# Redesigning a nanobody against a response regulator transcription factor

Target, a response regulator transcription factor from the Terrabacteria group: MMPQVFPELTDREREILNLIAQGYNNSDIAHRLVLSLKTVANHVSNIFSKLQVADRAQAIIRAREAGLGKE

Starting nanobody, numbered sequentially along the chain: QVQLVESGGGLVQAGGSLRLSCAVSGRDFSIFLMGWFRQAPGKEREFVAGIFWDDGIIYVADSAKGRFTISRDNAKNSVYLQMDSLKPEDTALYYCAALVRPPSARSRPGNLDLYWGQGTQVTVSS

Predicted starting complex, target first:
């Protein structure tokens, strides 16, 4: 059994983080997941809080390091 | 393919300065994001600073704000970390990281490759 990366994230948050790690901006994520931009922004804020990162660059690199962002 | 070469580390007294450099070499890539991470013995690797290549927006970790400045030279595919007011707590192995796109005709999200440098040691004595 393999531990799930970032177990503190919900499934939706993990899905969004995976797209962040692929380089998608909030507008692209909203379009791809059929969500409002506001909803995506709220999820991104929660993701950053749970990962204890201050910004998107940190989130992208940390997620890629953990193996996310690969299609 | 793509290689990262860091330089500029060394031994310095507290309060001193160092400038780290990282150059990306290779063929058939474009830089999306570059940054610096560091790892002290017995600690997890932590983010220090990053810069998005297209718009130049930067991010700096709270522990480094006001002391460290990240910059880039697009022509040389290089990123720099100016470290001022160094403290013994800044002692660590500093890694350059780069997210790059291949030059394929469809530079789509998800076509990013992550590369790490070998690391350059920074040691700050009191």
């Amino acid at each position: 059994m393999m531990p799930q990366v970032f177990p503190e994230l919900t499934d939706r948050e993990r899905e969004i983080l995976n797209l962040i790690a692929q380089g998608y901006n909030n507008s692209d994520i909203a379009h791809r997941l059929v969500l409002s931009l506001k909803t995506v922004a709220n999820h991104v804020s929660n993701i950053f809080s749970k990962l204890q990162v201050a910004d998107r660059a940190q989130a992208i690199i940390r997620a890629r390091e953990a193996g996310l962002g690969k299609e | 393919q793509v290689q990262l070469v860091e330089s500029g580390g060394g031994l310095v007294q507290a309060g001193g300065s160092l400038r780290l450099s990282c150059a990306v070499s290779g063929r058939d890539f474009s830089i999306f994001l570059m940054g610096w991470f560091r790892q002290a013995p017995g600690k997890e690797r932590e983010f220090v600073a990053g810069i998005f290549w297209d718009d130049g927006i930067i991010y700096v970790a709270d522990s480094a704000k006001g002391r460290f400045t990240i910059s880039r030279d697009n022509a040389k595919n290089s990123v720099y970390l100016q470290m001022d007011s160094l403290k013994p707590e800044d002692t660590a192995l500093y890694y350059c990281a780069a997210l790059v796109r291949p030059p394929s005709a469809r530079s789509r999200p998800g076509n990013l490759d992550l590369y790490w440098g070998q690391g350059t040691q920074v040691t700050v004595s009191s």

Every structure, contact and binding outcome below is a computed prediction of interface quality, and none has been tested by experiment.

## CDR2 beside Asp55, Arg56 and Ala57

Round 1 made a single CDR2 replacement in the starting design, Ile57Thr. Predicted binding was about the same, and the starting design was kept. Ile57 had no lasting contact with the target, and the model gave no dependable placement for Thr57. The likely reason for the flat result is that this side chain contributed little to the interface in the first place.

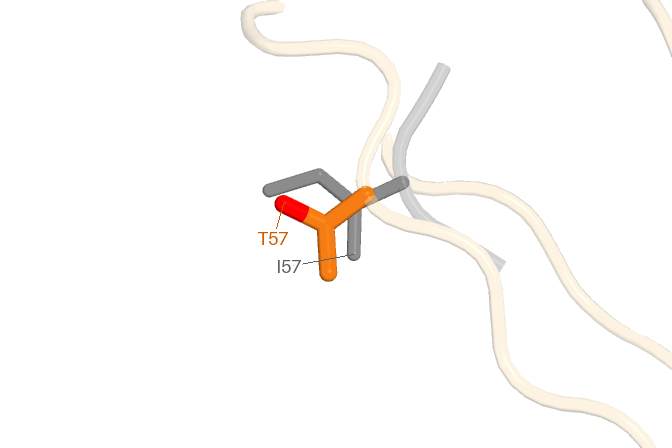
Close-up of Ile57Thr, with the old side chain in gray and the new one in orange; target residues would be blue, but none is close enough to be drawn. Dashes in these pictures mark polar contacts in a single prediction; only those that persist from model to model count as bonds in the text.

Round 2 paired a CDR2 replacement with one in CDR3, Tyr59Gln + Pro109Tyr. The pair was predicted to boost binding by a large margin and became the running best. Tyr59 of the binder had rested against target Asp55 and Ala57; Gln59 lay against Asp55 and Arg56, and its side chain hydrogen-bonded to the backbone of Arg56 and Ala57. Pro109 had touched only target Tyr24, whereas Tyr109 covered Tyr24 and Asp28 and also hydrogen-bonded to Asp28. Binder residues Phe47, Phe52 and Leu114 gained contacts with Asp55, Arg56 and Glu65 respectively. The new polar side chains probably helped by adding hydrogen bonds, but the round could not divide the credit between them.

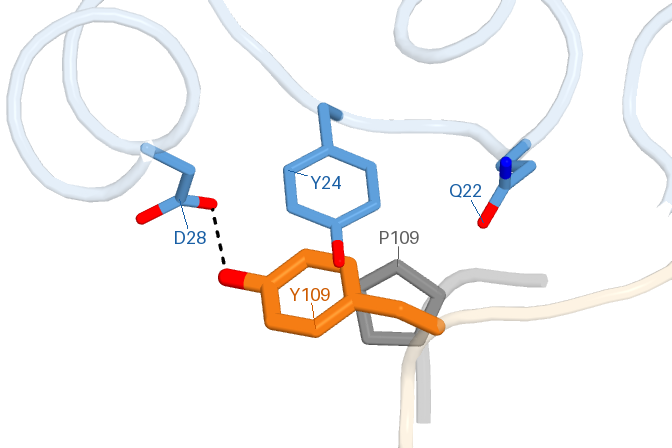
Close-up of Pro109Tyr with target residues Gln22, Tyr24 and Asp28.

Round 3 tested Gln59Tyr + Val100Leu + Pro103Arg, one replacement in CDR2 and two in CDR3. The trio was computed to be strongly unfavorable, so the running best stayed in place. Tyr59 kept its contact with target Asp55 but lost the hydrogen bonds to the Arg56 and Ala57 backbone. Positions 100 and 103 had no lasting target contact before or after. Elsewhere, Leu33 lost Ile60, Phe52 lost Arg56 and Leu99 lost Ile61. The missing hydrogen bonds at position 59 are a plausible cause, though three changes were made at once.

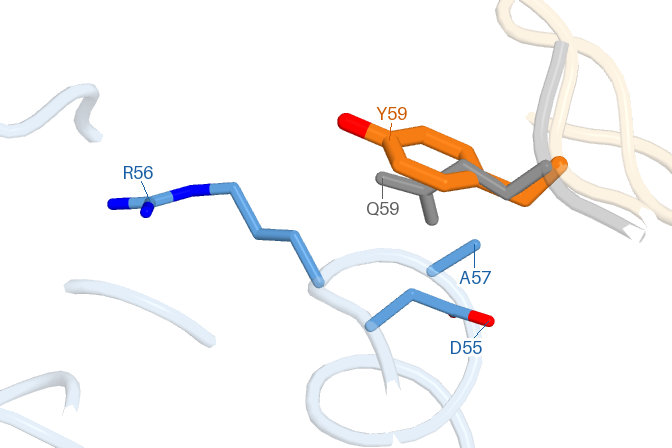
Close-up of Gln59Tyr with target residues Asp55, Arg56 and Ala57.

## CDR3 from Gln22 to the target's C-terminal end

Round 4 changed three CDR3 residues, Arg101Ser + Tyr109Leu + Gly110Leu. The modelled interaction became much weaker, and the set was dropped. Leu109 lay against target Gly23 and Tyr24 but had lost Asp28, both the contact and the hydrogen bond. Arg101 had only grazed Gln22, and Ser101 did not reach the target steadily. Gly110 exchanged slight contacts with Gln22, Gly69 and Glu71 for equally slight ones with Gln22 and Tyr24. Phe32 and Leu99 also lost Ile60, and Leu99 lost Ile61. Part of the drop may reflect the fact that a leucine side chain cannot hydrogen-bond to Asp28.

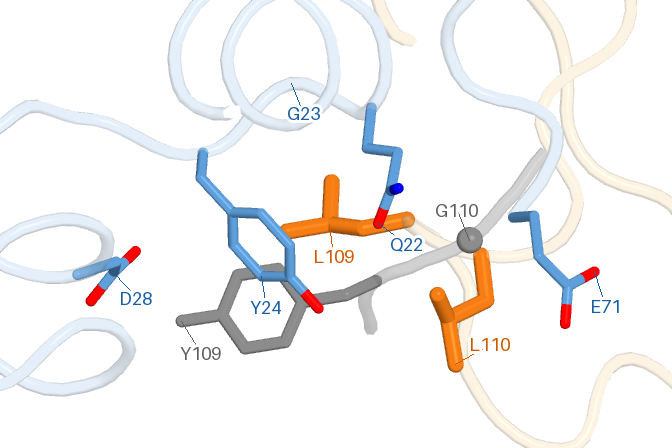
Close-up of Tyr109Leu and Gly110Leu with target residues Gln22, Gly23, Tyr24, Asp28 and Glu71.

Round 5 made one CDR3 replacement, Asn111Thr. The variant was predicted to bind more tightly, by a clear but not large step, and became the running best. Asn111 had only brushed target Gly69, Lys70 and Glu71. The side chain of Thr111 hydrogen-bonded to the backbone of Gly69 and Glu71, while its own backbone formed a further hydrogen bond with Glu71. These added bonds probably account for the gain, although the contacts do not show why asparagine, also polar, failed to make them.

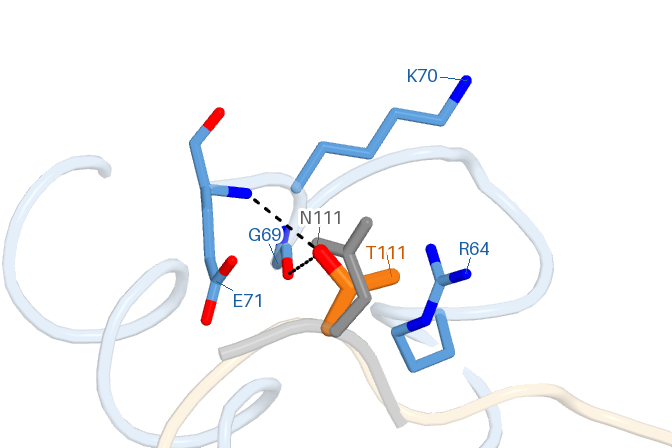
Close-up of Asn111Thr with target residues Arg64, Gly69, Lys70 and Glu71.

Round 6 joined a CDR2 replacement to two in CDR3, Ile58Thr + Leu99Thr + Pro103Arg. Predicted binding was stronger, again by a clear step, and all three were carried forward. Positions 58 and 103 had no lasting target contact in either version. Leu99 had lain against target Ile60, Ile61 and Arg64, while Thr99 only grazed Ile61. In exchange, Leu112 and Leu114 now packed against Arg64, and Phe32 lost Ile60. A smaller residue at 99 may have made room for the two leucines, but the round did not isolate that effect.

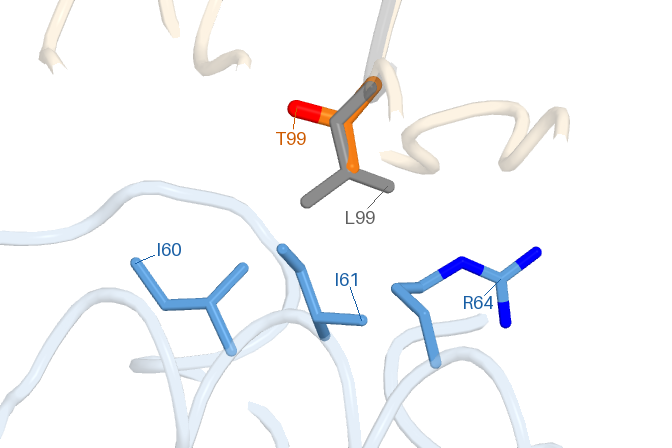
Close-up of Leu99Thr with target residues Ile60, Ile61 and Arg64.

## CDR1 and CDR3 across the recognition surface

Round 7 combined Leu33Ile in CDR1 with two CDR3 replacements, Thr111Arg + Leu114Asp. The combination was predicted to diminish binding severely, and the running best was unchanged. In that design, Leu33 covered target Ala57, Ile60 and Ile61, Thr111 held the Gly69 and Glu71 backbone, and Leu114 rested on Ile61, Arg64 and Glu65. None of the three new residues could be placed reliably. One likely problem was aspartate at 114, which would put a negative charge against nonpolar Ile61 and near negatively charged Glu65.

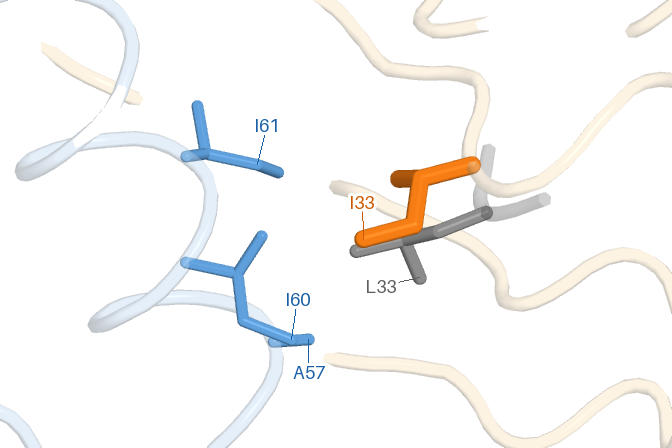
Close-up of Leu33Ile with target residues Ala57, Ile60 and Ile61.

Round 8 tested Phe32Pro in CDR1 together with Tyr109Arg + Thr111Glu in CDR3. This set was computed to be highly unfavorable and was not kept. Phe32 had lain against target Gly23, Tyr109 had contacted Gly23, Tyr24 and Asp28, and Thr111 had bonded to Gly69 and Glu71. The model placed none of the replacements with confidence. Repulsion between Glu111 and target Glu71 may have contributed, but the three effects cannot be separated.

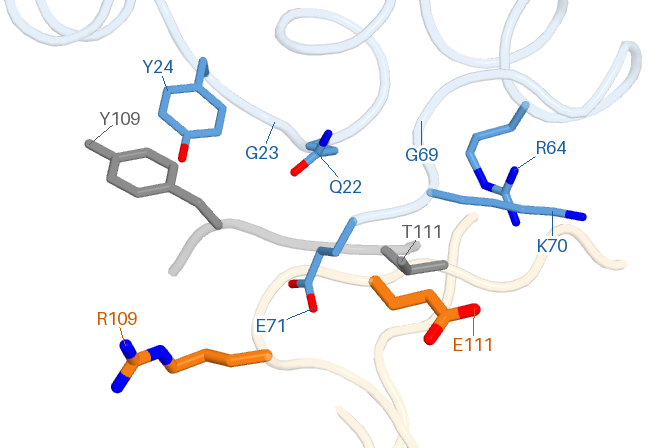
Close-up of Tyr109Arg and Thr111Glu, laid onto the earlier design's pose, with target residues Gln22, Gly23, Tyr24, Arg64, Gly69, Lys70 and Glu71.

## CDR3 around Tyr24 and Asp28

Round 9 replaced two CDR3 residues, Arg101Gln + Tyr109Glu. The modelled interaction weakened greatly, so neither was carried forward. The Arg101 side chain had hydrogen-bonded to the backbone of target Gln22, and Gln101 lost that contact. Glu109 kept nothing of Tyr109's contacts with Gly23, Tyr24 and Asp28. The backbone hydrogen bond between Gly110 and Gln22 also disappeared. Like charges on Glu109 and target Asp28 offer a reasonable explanation for part of the loss.

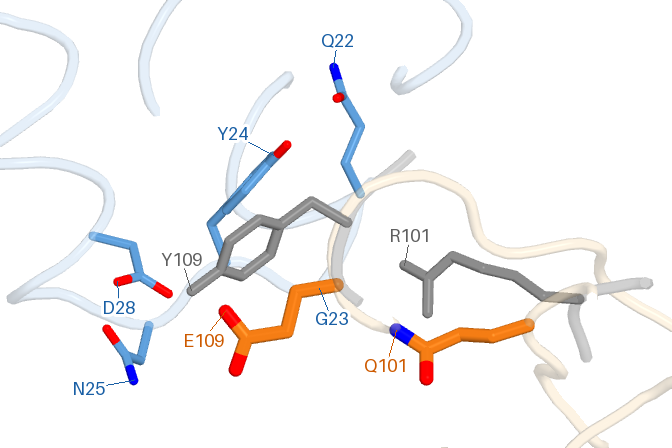
Close-up of Arg101Gln and Tyr109Glu with target residues Gln22, Gly23, Tyr24, Asn25 and Asp28.

Round 10 made the Tyr109Arg replacement alone. It was predicted to bind more weakly, a clear loss though not among the largest, and the running best stood. Arg109 still lay against target Tyr24 and formed a salt bridge with Asp28, but it no longer touched Gly23. Gly110 lost its backbone bond to Gln22, and Thr111 lost its side-chain bond to the Glu71 backbone. The new charge pairing apparently did not make up for tyrosine's aromatic contact and the neighbouring hydrogen bonds.

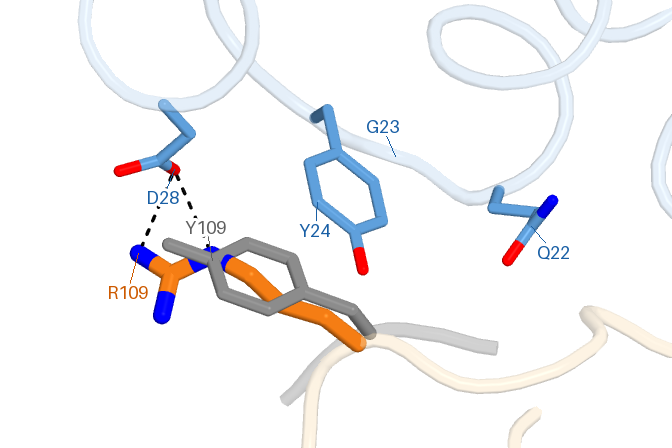
Close-up of Tyr109Arg with target residues Gln22, Gly23, Tyr24 and Asp28.

## CDR3 and CDR2 around Arg64 and Arg56

Round 11 made one CDR3 replacement, Leu112Phe. Predicted binding was far weaker, and Leu112 was retained. The backbone hydrogen bond from position 112 to target Arg64 survived, but the side chain now lay against Gln22 instead of Arg64. Phe32 gained Ile60, which did not rescue the design. The bulkier ring probably fitted poorly beside Arg64.

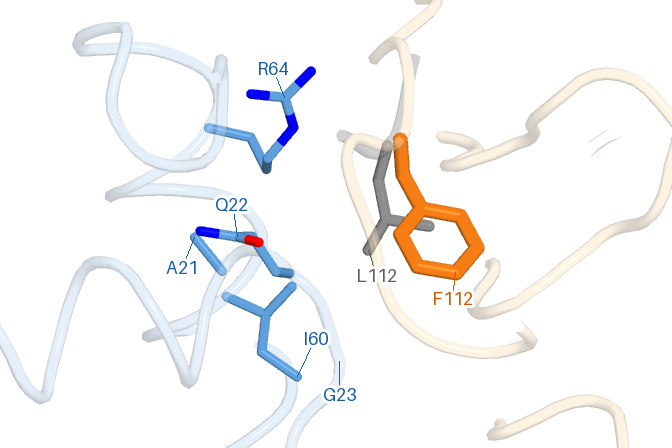
Close-up of Leu112Phe with target residues Ala21, Gln22, Gly23, Ile60 and Arg64.

Round 12 grouped Phe52Ala in CDR2 with Ala97Leu + Leu114Phe in CDR3. The group was predicted to diminish binding by a large margin and was discarded. Phe52 had covered target Arg56, Ala57 and Ile60, Ala97 had lightly touched Ile61, and Leu114 had rested on Ile61, Arg64 and Glu65. No replacement had a trustworthy position. Alanine is too small to fill the space of Phe52, which may explain some of the fall.

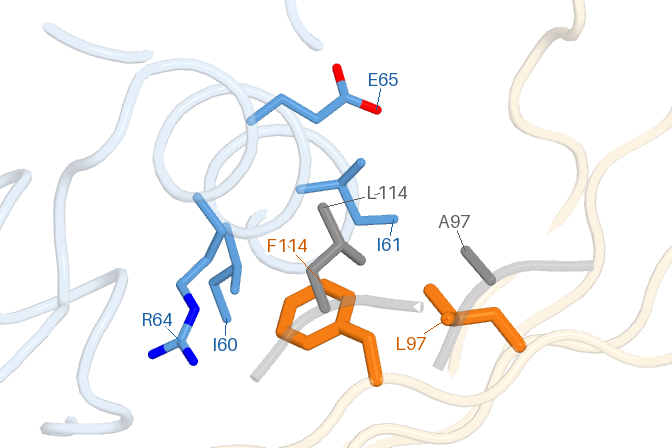
Close-up of Ala97Leu and Leu114Phe with target residues Ile60, Ile61, Arg64 and Glu65.

Round 13 changed Phe52Ile + Gln59Lys in CDR2 and Leu112Lys in CDR3. Together they were computed to be very unfavorable, leaving the running best as it was. They replaced Phe52's broad contact, Gln59's hydrogen bonds to the Arg56 and Ala57 backbone, and Leu112's packing on Arg64. The new side chains could not be located with confidence. A positive lysine at 112 would probably be repelled by target Arg64, but no single change can be blamed.

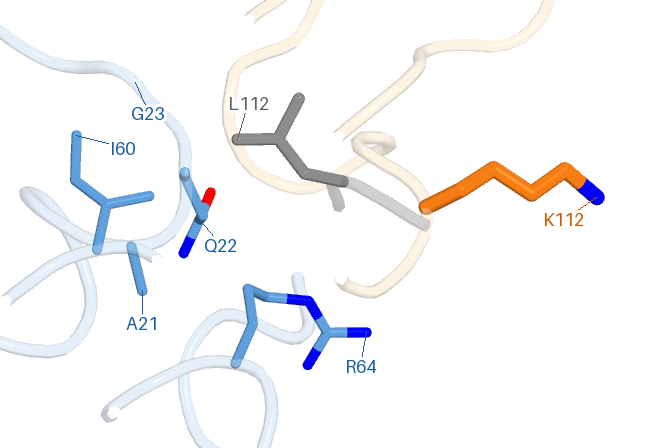
Close-up of Leu112Lys, laid onto the earlier design's pose, with target residues Ala21, Gln22, Gly23, Ile60 and Arg64.

Round 14 returned to CDR2 with Gln59Tyr alone. The variant was predicted to bind much more weakly, and Gln59 stayed. Tyr59 still lay against target Asp55, but the side-chain hydrogen bonds to the Arg56 and Ala57 backbone were gone, as was Phe47's contact with Asp55. With no other replacement present, the loss could be assigned to position 59, most likely to those missing bonds.

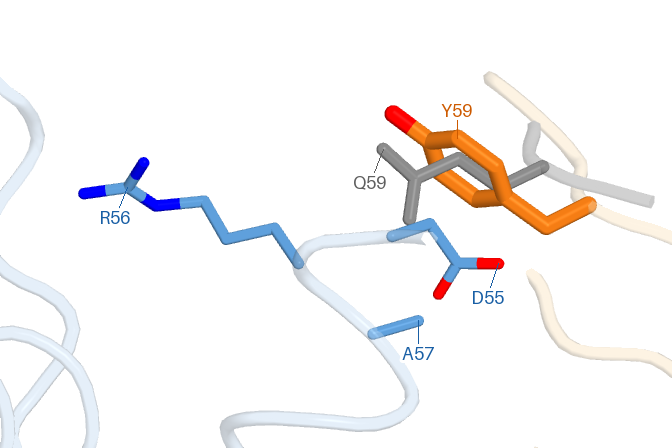
Close-up of Gln59Tyr with target residues Asp55, Arg56 and Ala57.

## CDR3 contacts revisited

Round 15 paired Gly50Thr in CDR2 with Tyr109Phe in CDR3. The modelled interaction became far weaker, and the pair was rejected. Gly50 had made only slight contact with target Ala57, while Tyr109 had both packed and hydrogen-bonded at Asp28. Neither new residue was placed reliably. Phenylalanine keeps the aromatic ring but lacks the hydroxyl group, so losing the Asp28 bond is a plausible factor, with Gly50Thr an unresolved second one.

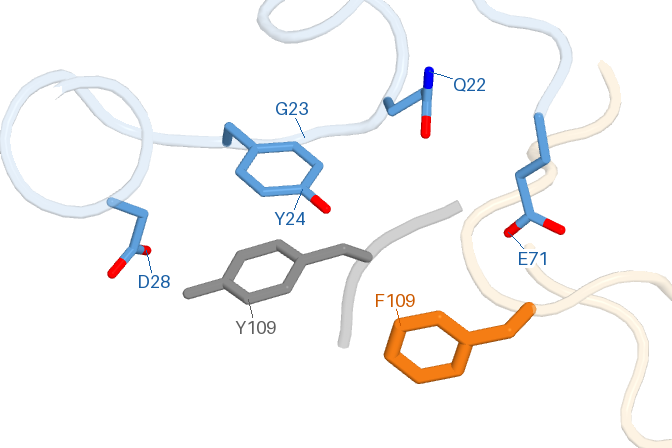
Close-up of Tyr109Phe, laid onto the earlier design's pose, with target residues Gln22, Gly23, Tyr24, Asp28 and Glu71.

Round 16 tested Leu112Asp by itself. It was predicted to weaken binding greatly, so the running best kept its leucine. The backbone of Asp112 hydrogen-bonded to target Arg64 and Lys70, but the side-chain packing on Arg64 was lost. Thr111 also lost its side-chain bond to Glu71, and Trp116 lost Glu65. Aspartate's small, charged side chain was probably a poor substitute for leucine's nonpolar contact, despite the positive charge nearby.

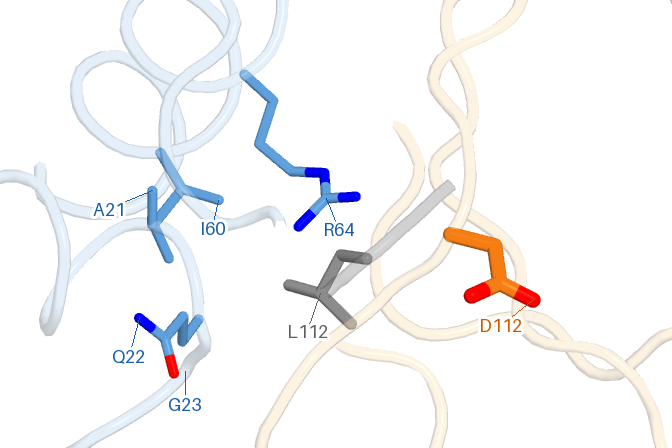
Close-up of Leu112Asp with target residues Ala21, Gln22, Gly23, Ile60 and Arg64.

Round 17 made the small CDR3 replacement Thr99Ser. Predicted binding was much weaker, and Thr99 was kept. Thr99 had only grazed target Ile61, and Ser99 had no dependable placement. Serine lacks threonine's methyl group, but the contacts do not explain so large a drop.

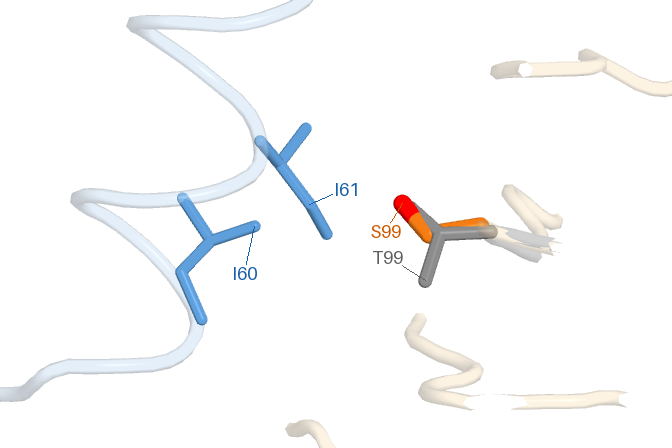
Close-up of Thr99Ser with target residues Ile60 and Ile61.

Round 18 combined two CDR3 replacements, Tyr109Arg + Thr111Leu. The pair was computed to be strongly unfavorable and went no further. Arg109 touched target Tyr24 but this time formed no salt bridge with Asp28. Leu111 only skimmed Gly69, losing all the hydrogen bonds of Thr111. Gly110's bond to Gln22 and Leu112's packing on Arg64 were lost as well. The drop was larger than for Tyr109Arg alone, perhaps because leucine's side chain cannot form hydrogen bonds.

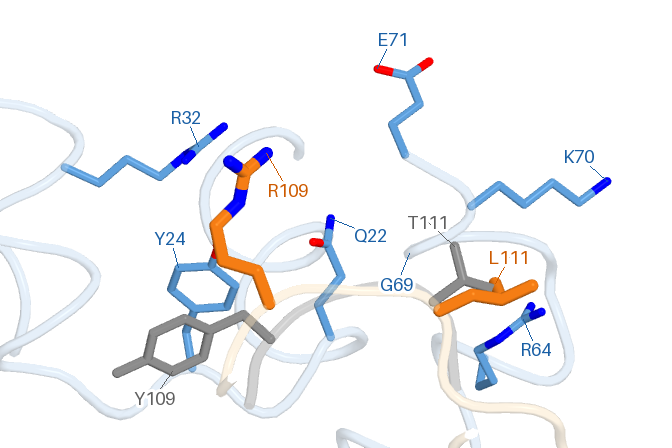
Close-up of Tyr109Arg and Thr111Leu with target residues Gln22, Tyr24, Arg32, Arg64, Gly69, Lys70 and Glu71.

Round 19 spread three replacements over the CDRs, Phe32Asn + Gln59Phe + Thr111Ser. The set was predicted to bind far more weakly, and the running best remained. Phe32 had lain against target Gly23, Gln59 had bonded to the Arg56 and Ala57 backbone, and Thr111 had bonded to Gly69 and Glu71. None of the new residues was positioned with confidence. Phenylalanine at 59 cannot replace glutamine's side-chain hydrogen bonds, a likely but not isolated contribution.

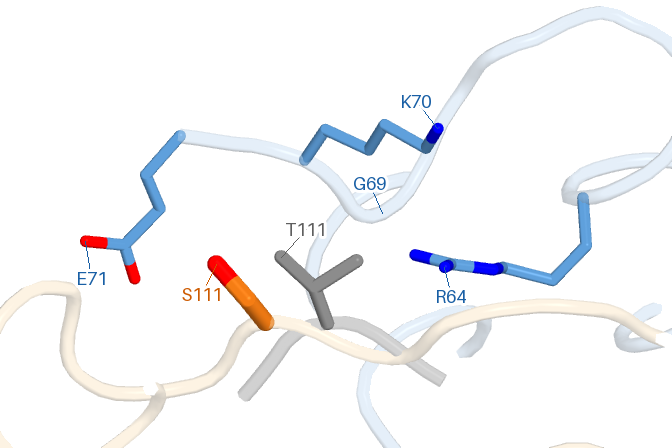
Close-up of Thr111Ser with target residues Arg64, Gly69, Lys70 and Glu71.

## The final interface

The best design overall was the one reached in round 6. It carried Tyr59Gln, Pro109Tyr, Asn111Thr, Ile58Thr, Leu99Thr and Pro103Arg, and its predicted binding was far stronger than that of the start.

Final nanobody: QVQLVESGGGLVQAGGSLRLSCAVSGRDFSIFLMGWFRQAPGKEREFVAGIFWDDGITQVADSAKGRFTISRDNAKNSVYLQMDSLKPEDTALYYCAATVRPRSARSRYGTLDLYWGQGTQVTVSS

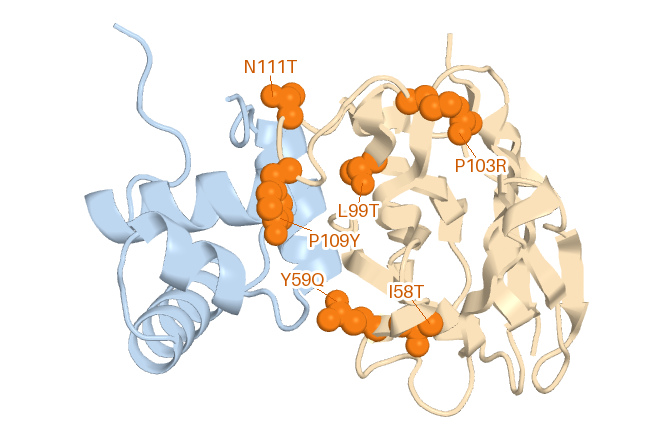
The whole final complex, with the target in pale blue, the binder in pale orange and the side chains that differ from the start as orange spheres.

## What this target wants from a binder

The predictions favor a nonpolar center edged with specific hydrogen bonds. In the center, binder residues Leu33, Phe37, Phe52, Leu114 and Trp116 covered the target helix surface around Ala57, Ile60 and Ile61. Changes at 33, 52 and 114 fared badly only in combinations, so the case for each residue is suggestive, and Phe37 and Trp116 were never varied. Nor was Arg45, whose salt bridge with target Glu65 seems sensible to keep.

The evidence was firmer at three positions. Position 59 favored glutamine, which can bond to the Arg56 and Ala57 backbone; tyrosine alone was much worse. Position 112 favored leucine against Arg64, since phenylalanine and aspartate each failed alone. Position 111 favored threonine over asparagine beside Gly69 and Glu71, while arginine, glutamate, leucine and serine appeared only in losing sets.

Position 109 favored tyrosine, which offers both an aromatic ring for Tyr24 and a hydrogen bond to Asp28. Arginine alone was worse despite its salt bridge, and glutamate, leucine and phenylalanine failed in company. Arg101 and Gly110, both linked to Gln22, are best left alone, though they too were tested only alongside other changes. Threonine at 99 arrived in a favorable set and serine alone was much worse, for reasons the contacts leave open. Position 57 tolerated threonine without a predicted change.

The predictions therefore advise against placing negative charge near Asp28, Glu65 or Glu71, trading hydrogen-bonding side chains for purely nonpolar ones at 59 or 111, and altering the leucine that packs on Arg64.